The target is a Pseudomonas addiction module antidote protein of the HigA family, possibly just one domain of it. The site spans several helices and the loops near them, and the binder is an antibody Fv.

Target sequence: MIKNGMPPIHPGEILRGEFLVPLQTDTIAFAERLGVPAATVEAVVNERAPVTPELASKLAAHFKTSEGFWLSLQATCDERVAAVAQQAAETKPACGLKQ

Starting binder: VH: QVQLVQSGAEVKKPGSSVKVSCKASGGIFNIGHVSWVRQAPGQGLEWMGWIMPILDYPNYAQKFQGRVIITADESSNTAYMELNSLKSEDTAVYYCAKREWFYFSPAGGGSNRALNIWGQGTMVTVSS VL: DIVLTQTPLSLPVSLGDQASISCRSSQSVVDSYGNTYLHWYLQKPGQSPKLLIYKVSYRFSGVPDRFSGSGSGTDFTLKISRVEAEDLGVYFCSQTDPKFIRTFGAGTKLELK

Backbone model:
């Protein structure tokens, strides 16, 4: 195992686990405040879709982070998925399917 | 990497209040949580609460609800813990602590949630 | 609140011994995503706690490989394969729940016979 031994971390885990759950924020209400479809937020927090640049901009405005924070999380996930796939020789990337 | 430096020891009388500071340097302060943990002499560790500085959002342990106030000042990278209505059993070392965001990459914080950065501790003695 | 019970509370050893410390939780500490945020800390006299093991079995950076963690559900163990003088101190297990509420075991003092 490389130093960390853990699977790639999807930005949706960070959004859900570091922000929405501790802030006790419902995903449907959160999506309405963001001005995006609830399905978009649900896909990201369930790790089925990536954080796009458009979503990163809205998340940054809402949470007072930089856009770069969210984009870096996505890029790191993409890099880790690619690294894991290279080691396994076959596995397709799992980080929001690199949409 | 982030370092946490706390204010100095305090001697207080019962019924008074104490406010301990925790200044962060060399890393990310405002994203994530800053926790406060205390340790009475010869005793174990007891979590008091946390604050998410970027949103000015605290969460308190049930035991301390109503007596503790945790705040943060982003401009000075400093978190504060105020404990009111002090009693002799509040005599303890008070620590601030947080998770380093870069342990596994920018996303590492969600993967371990452990407190790997601790302040040096602040002794608060409550005696009459 | 999740209560963590450590045994033993005091563990006298000779240098070079194996040591084993138990942490039992009052309820499962596995979250709905399969993560177990169960951690081990060492506190040496006059010092702040230092992270040793996170998420049951992962060694923190710089922690020697003589330290290992294991367990699942409610029962967790920290082992030291060959105790060295620098390992003496108090060991705490800790858990972090989804709201980042934290609890600690009472501690296990590893000390020379």
């Amino acid at each position: 195992m490389i130093k960390n031994g853990m699977p790639p971390i999807h930005p949706g885990e960070i959004l859900r686990g570091e922000f929405l759950v501790p802030l006790q924020t419902d995903t449907i209400a959160f999506a309405e405040r963001l001005g995006v479809p609830a399905a978009t937020v649900e896909a990201v927090v369930n790790e089925r879709a990536p954080v796009t640049p458009e979503l990163a901009s809205k998340l940054a405005a809402h949470f007072k982070t930089s856009e770069g924070f969210w984009l870096s999380l996505q890029a790191t996930c993409d890099e880790r998925v690619a690294a894991v796939a290279q080691q396994a020789a076959e596995t397709k990337p799992a980080c929001g399917l690199k949409q | 990497q982030v370092q946490l430096v706390q204010s100095g020891a305090e001697v207080k009388k019962p019924g008074s209040s104490v406010k301990v500071s925790c200044k962060a340097s060399g890393g990310i302060f405002n994203i994530g949580h800053v926790s406060w943990v205390r340790q009475a002499p010869g005793q174990g560790l007891e979590w008091m609460g946390w604050i998410m500085p970027i949103l000015d959002y605290p969460n308190y342990a049930q035991k301390f609800q109503g007596r503790v106030i945790i705040t943060a000042d982003e401009s000075s990278n400093t978190a504060y813990m105020e404990l009111n209505s002090l009693k002799s059993e509040d005599t303890a070392v008070y620590y601030c602590a947080k998770r380093e965001w870069f342990y596994f990459s920018p996303a590492g914080g969600g993967s371990n949630r452990a407190l790997n950065i601790w302040g040096q501790g602040t002794m608060v003695t409550v005696s009459s | 609140d999740i209560v963590l019970t450590q045994t033993p509370l005091s563990l006298p050893v000779s240098l070079g011994d194996q040591a084993s410390i138990s942490c039992r939780s009052s309820q499962s500490v596995v979250d709905s995503y399969g993560n177990t945020y169960l951690h081990w800390y060492l506190q040496k006299p006059g010092q702040s706690p230092k992270l040793l093991i996170y998420k049951v079995s992962y060694r923190f950076s710089g922690v020697p490989d003589r330290f290992s963690g294991s367990g699942s559900g409610t029962d967790f163990t920290l082992k030291i394969s060959r105790v060295e003088a620098e390992d003496l101190g108090v060991y705490f297990c800790s858990q972090t729940d989804p709201k980042f509420i934290r609890t600690f075991g009472a501690g296990t003092k590893l000390e020379l016979k």

Each verdict and contact below reflects a computed view of the interface, and none comes from a lab measurement. Numbering runs sequentially along each chain rather than following an antibody scheme. Binder residues are marked heavy or light, and all others belong to the target.

Light K99, in CDR-L3, only grazes target Q24. Is the light K99R version a better binder than the starting design? Yes, it is predicted to be, and it becomes the running best. Arginine rests against Q24, perhaps helped by its longer reach, while heavy Y103 gains a hydrogen bond to E18.

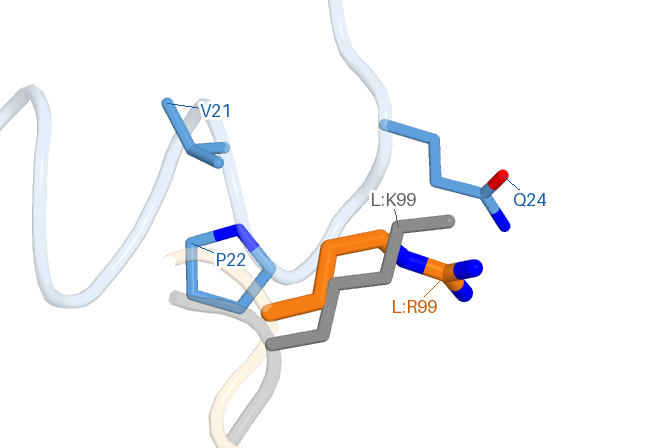
Light K99R beside target V21, P22 and Q24, with the old side chain gray, the new one orange and target residues blue. In every panel, a dashed line is a polar contact in that particular model; the text goes by what most predictions agree on, which may be fewer bonds.

Heavy I54 lies against K64 and T65, heavy Y57 against L23, and heavy G109 brushes M6 and R80. What do heavy I54F, Y57F and G109T mean for target engagement? Weaker engagement is predicted. Heavy F54 trades T65 for H62 and F63, heavy F57 keeps L23, and the threonine meets M6. These contacts do not explain the decline.

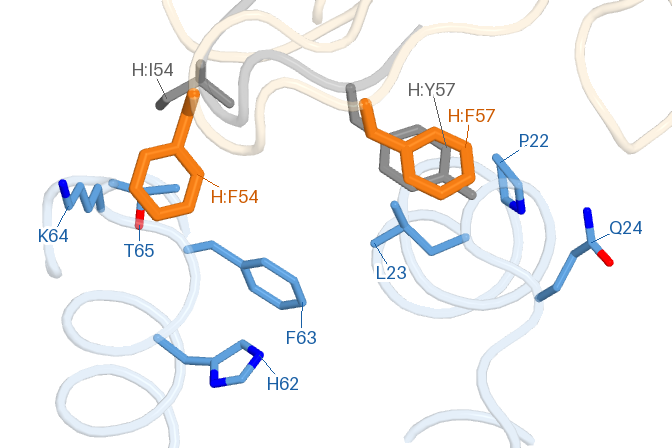
Heavy I54F and Y57F with target L23, H62, F63, K64 and T65.

Heavy L55 touches L23 and F63, heavy P106 shares a backbone hydrogen bond with M1, and heavy G110 skims I9. In which direction do heavy L55I, P106M and G110W push predicted binding? Downward. Isoleucine keeps both partners, but the other two residues make only faint contact, and heavy Y103 loses I14 and E18. The extra bulk may unsettle CDR-H3.

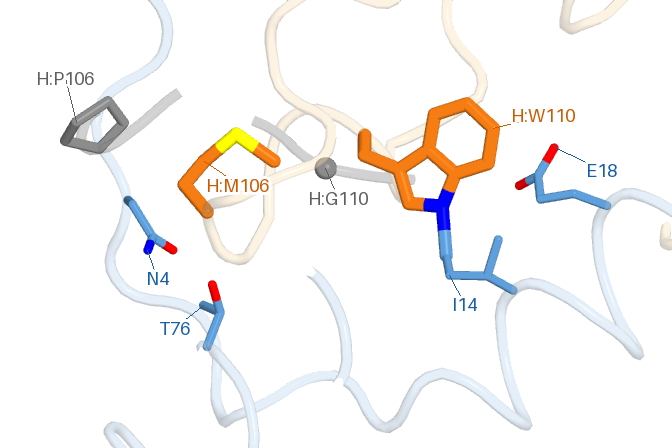
Heavy P106M and G110W near target I14, E18 and T76, with the old binder laid onto the new pose.

Heavy G109 brushes M6 and R80, light Y33 hydrogen-bonds to R16, and light F100 covers E18 and P22. Would heavy G109D with light Y33R and F100L make a stronger or weaker candidate? Stronger, by prediction, and all three carry forward. Light R33 bonds to N46 despite sitting near the like-charged R16, while the aspartate makes little contact. Light L100 keeps only P22, possibly making room for the new bond from heavy H33 to E18, though no mutation can be credited alone.

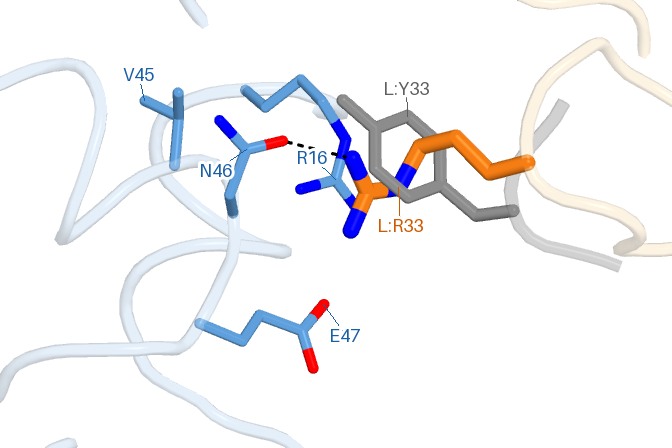
Light Y33R with target R16, V45, N46 and E47.

Heavy R99 and heavy R113 form salt bridges with E18 and E13 respectively, while heavy D109 grazes M6, I9 and R80. Does a variant with heavy R99W, D109L and R113F beat the running best? No, it is modelled as a far poorer binder. Both bridges vanish and the pose shifts, leaving the tryptophan on M6 and the phenylalanine on G17. The target's glutamates probably miss their positive partners.

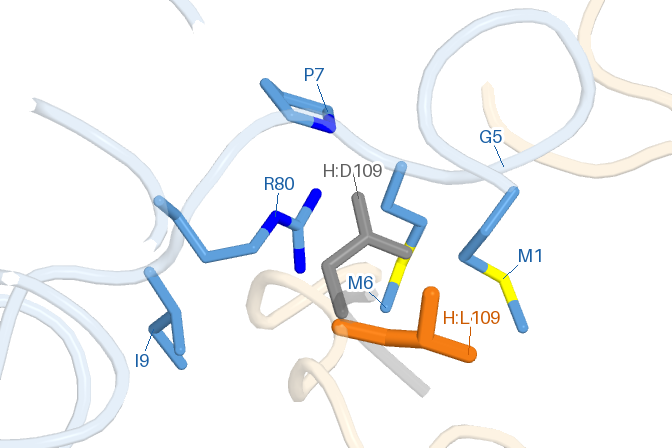
Heavy D109L with target M6, P7, I9 and R80.

Heavy H33 hydrogen-bonds to E18, heavy W101 contacts I14, E18 and F69, and the backbone of heavy G108 bonds to R80. What follows for engagement from heavy H33Y, W101E and G108P? No real change is expected, so the running best stays. Tyrosine keeps a bond to the E18 backbone, proline meets M6, and glutamate finds no lasting partner. Heavy F102, Y103 and F104 pick up the tryptophan's former partners, which may compensate.

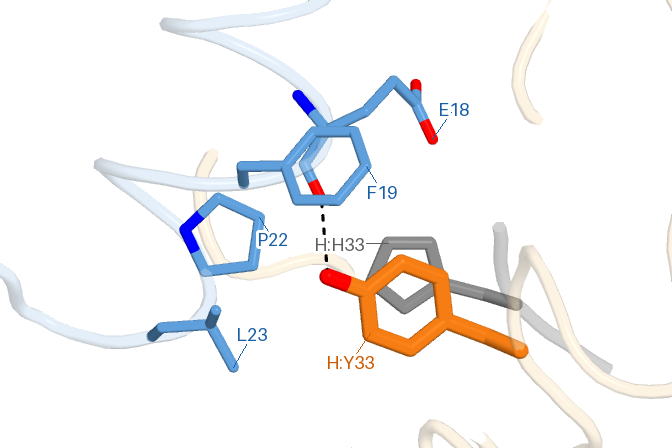
Heavy H33Y with target E18, F19, P22 and L23.

Heavy G108 bonds to R80, light Y58 lies across N4, G5 and M6, and light R99 rests on Q24. Which way does heavy G108A with light Y58R and R99K move computed binding? Sharply downward. Lysine still meets Q24, but the R80 bond goes and light R58 merely brushes P7. A loosened hold on the target's N-terminal loop is a plausible cause.

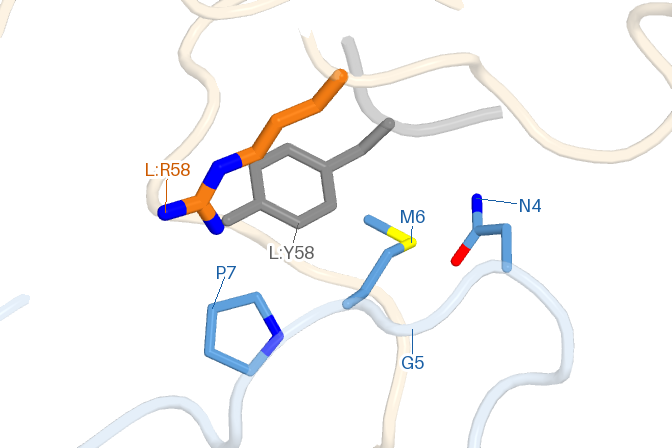
Light Y58R with target N4, G5, M6 and P7.

Heavy G32 has no stable contact, light Y54 bonds to N4 and touches M6, and light R99 meets Q24. Is heavy G32P with light Y54W and R99G a stronger or weaker candidate? Weaker, the prediction suggests. Tryptophan keeps M6 but drops the N4 bond, glycine gives up Q24, and heavy H33, next to the new proline, loses a bond to E18. Any of these could contribute.

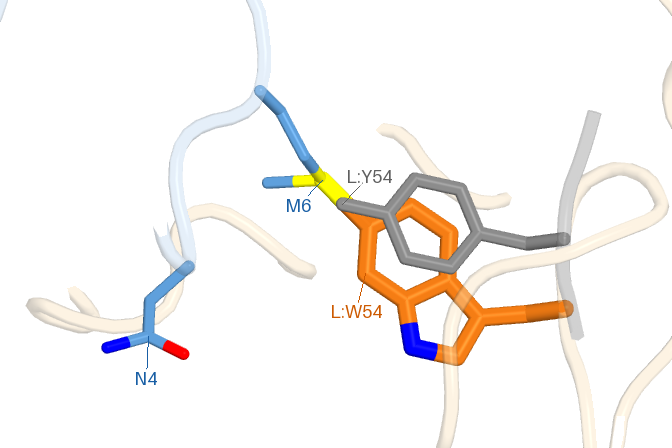
Light Y54W with target N4 and M6.

Heavy Y57, in CDR-H2, leans on L23. Is the heavy Y57D version better than the running best? No, it is predicted to bind much more poorly. Aspartate still reaches L23, but heavy I54 loses T65. A small charged group likely makes a poor substitute for an aromatic ring beside a leucine.

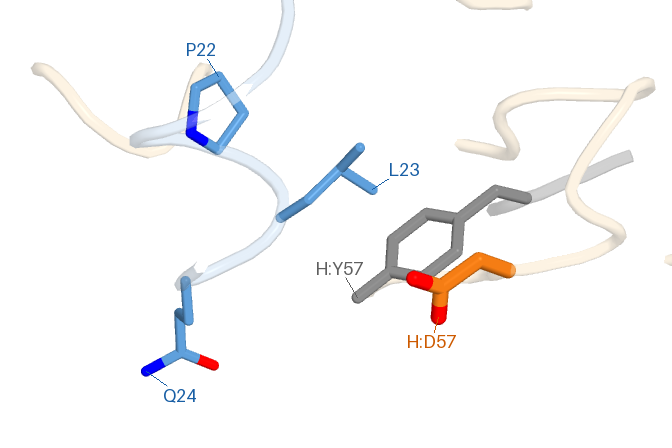
Heavy Y57D with target P22, L23 and Q24.

Heavy I31 sits against T65 and F69, and the framework residue light Y54 engages N4 and M6. How do heavy I31M and light Y54M affect engagement? It is expected to weaken. The methionines preserve the packing, but the N4 bond disappears, as does the bond from heavy G108 to R80. As with tryptophan at light position 54, the missing hydroxyl may matter.

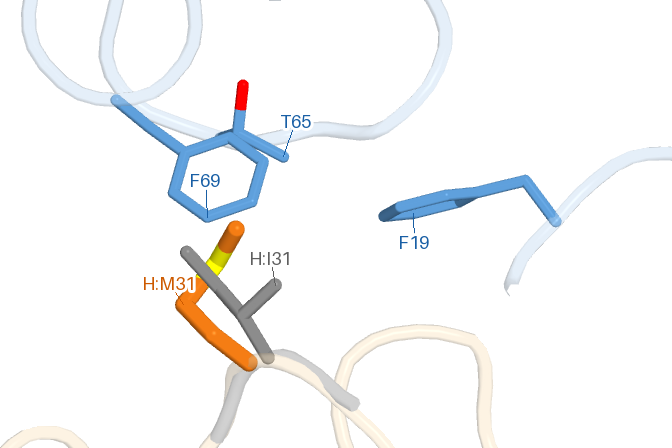
Heavy I31M with target F19, T65 and F69.

Heavy W101 contacts I14, E18 and F69, heavy N112 touches M6, and light Y58 spans N4 to M6. Where do heavy W101E and N112T with light Y58N push predicted binding? Nowhere much, and the running best stands. None of the new residues holds a steady contact, so the contacts leave this tolerance unexplained.

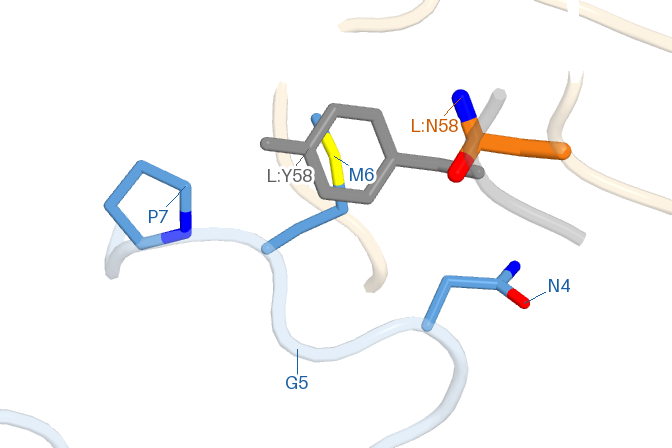
Light Y58N with target N4, G5, M6 and P7.

Heavy F104 has no lasting partner on the target, and light R99 rests on Q24. Would heavy F104L with light R99L be a stronger or weaker candidate? Stronger, as modelled, and it becomes the running best. Light L99 keeps Q24, suggesting that this contact needs no positive charge. Heavy L104 still lacks a partner, but heavy Y103 gains L73 and heavy N112 bonds to E13, so CDR-H3 may settle better.

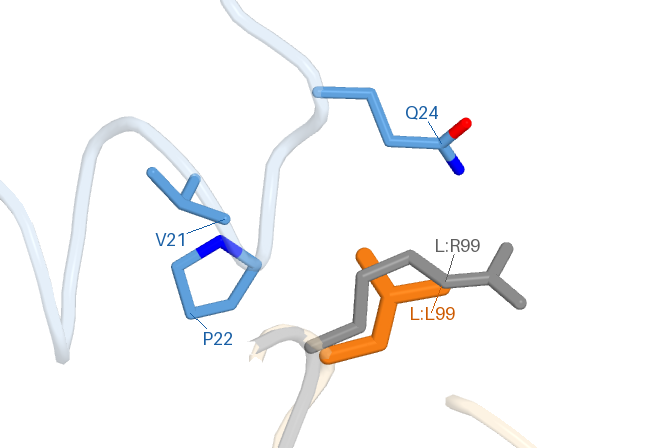
Light R99L with target V21, P22 and Q24.

Neither heavy S105 nor light D97 steadily touches the target. Does heavy S105D with light D97T improve on the running best? No, they are predicted to be on par, and the mutations are not kept. The new aspartate only grazes R80 and the threonine finds no partner, so both positions seem peripheral.

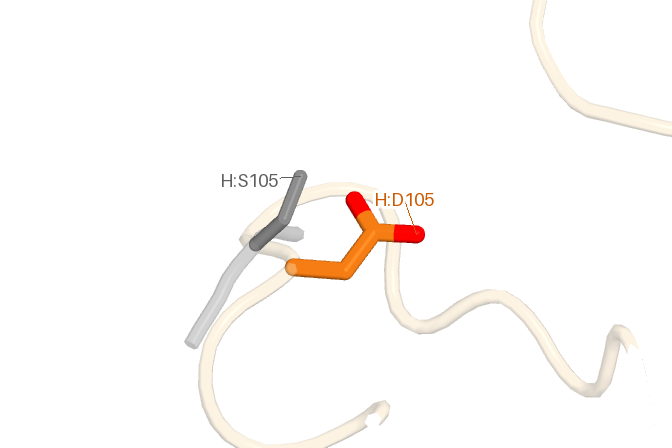
Heavy S105D, with no target residue close enough to be drawn.

Heavy L55 contacts L23 and F63, and light Y58 covers N4 to M6. What becomes of engagement with heavy L55A and light Y58I? It is predicted to be far weaker. Alanine scarcely reaches L23, and isoleucine scarcely reaches N4. Since an earlier variant tolerates losing light Y58, suspicion falls on the shortened heavy side chain, though neither change is tested alone.

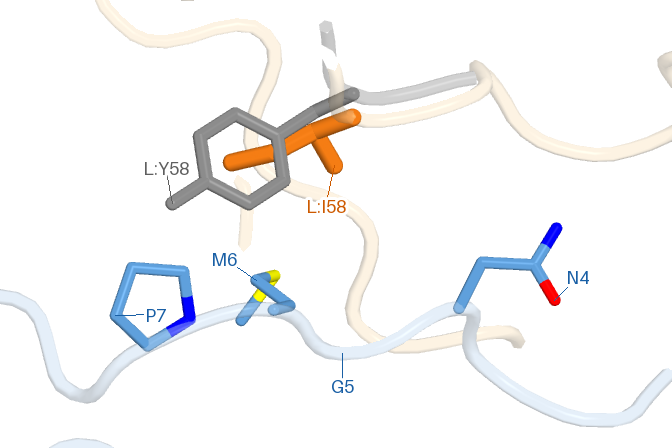
Light Y58I with target N4, G5, M6 and P7.

Heavy I54 lies against K64 and T65. In which direction does heavy I54R push computed binding? It stays about level, and isoleucine is retained. Arginine bonds to the K64 backbone, perhaps offsetting the loss of T65 and of the bond from heavy N112 to E13.

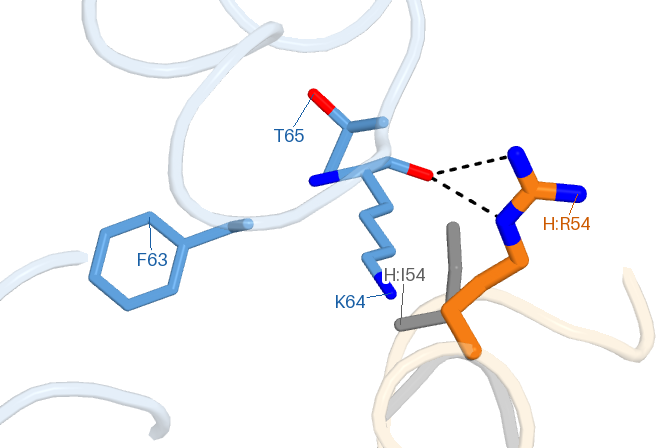
Heavy I54R with target F63, K64 and T65.

Light P98 skims G17, V21 and P22, and light L100 sits on P22. Do light P98F and L100S make a stronger or weaker candidate? Much weaker, by prediction. Phenylalanine gains V21, but serine hardly reaches P22 and heavy H33 loses its packing against E18. Lost nonpolar cover, a reshaped CDR-L3 or both may be responsible.

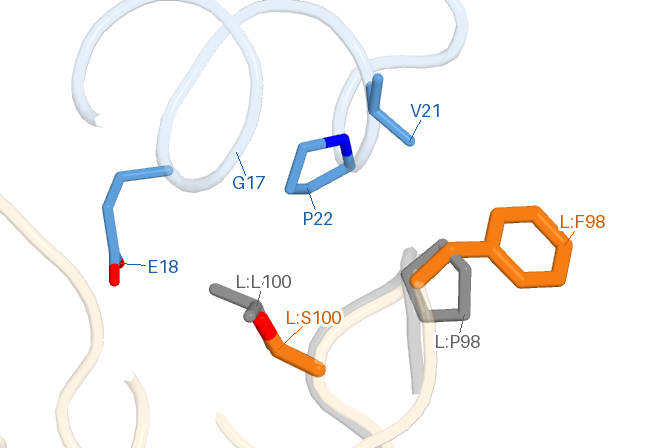
Light P98F and L100S with target G17, E18, V21 and P22.

The overall best design carries heavy F104L and G109D with light Y33R, K99L and F100L. It is predicted to bind far better than the start, with a confidently modelled interface.

Final binder: VH: QVQLVQSGAEVKKPGSSVKVSCKASGGIFNIGHVSWVRQAPGQGLEWMGWIMPILDYPNYAQKFQGRVIITADESSNTAYMELNSLKSEDTAVYYCAKREWFYLSPAGDGSNRALNIWGQGTMVTVSS VL: DIVLTQTPLSLPVSLGDQASISCRSSQSVVDSRGNTYLHWYLQKPGQSPKLLIYKVSYRFSGVPDRFSGSGSGTDFTLKISRVEAEDLGVYFCSQTDPLLIRTFGAGTKLELK

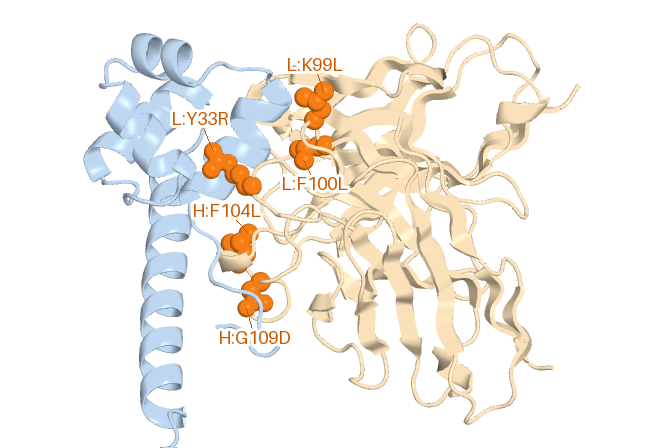
The final complex, with the target pale blue, the binder pale orange and side chains that differ from the start as orange spheres.

Against this target, the predictions favor nonpolar cover over F19, P22, L23 and F63, supplied by heavy W50, M52, L55 and Y57 and light L100, with light L99 next to Q24. They favor positive or hydrogen-bonding partners around E13 and E18, notably heavy H33, R99, N112 and R113. Heavy F102 and Y103 lay aromatic rings on the helix bearing L73 and T76, light R33 bonds to N46, and light Y54 offers a hydroxyl and a ring to N4 and M6.

Heavy positions 54 and 101 tolerate some charged replacements, while light position 58 gives mixed results. The clearest thing to avoid is aspartate at heavy position 57. On the less direct evidence of combined mutations, the predictions also disfavor swapping the CDR-H3 arginines for aromatics, replacing light Y54, and shrinking heavy L55 or light L100.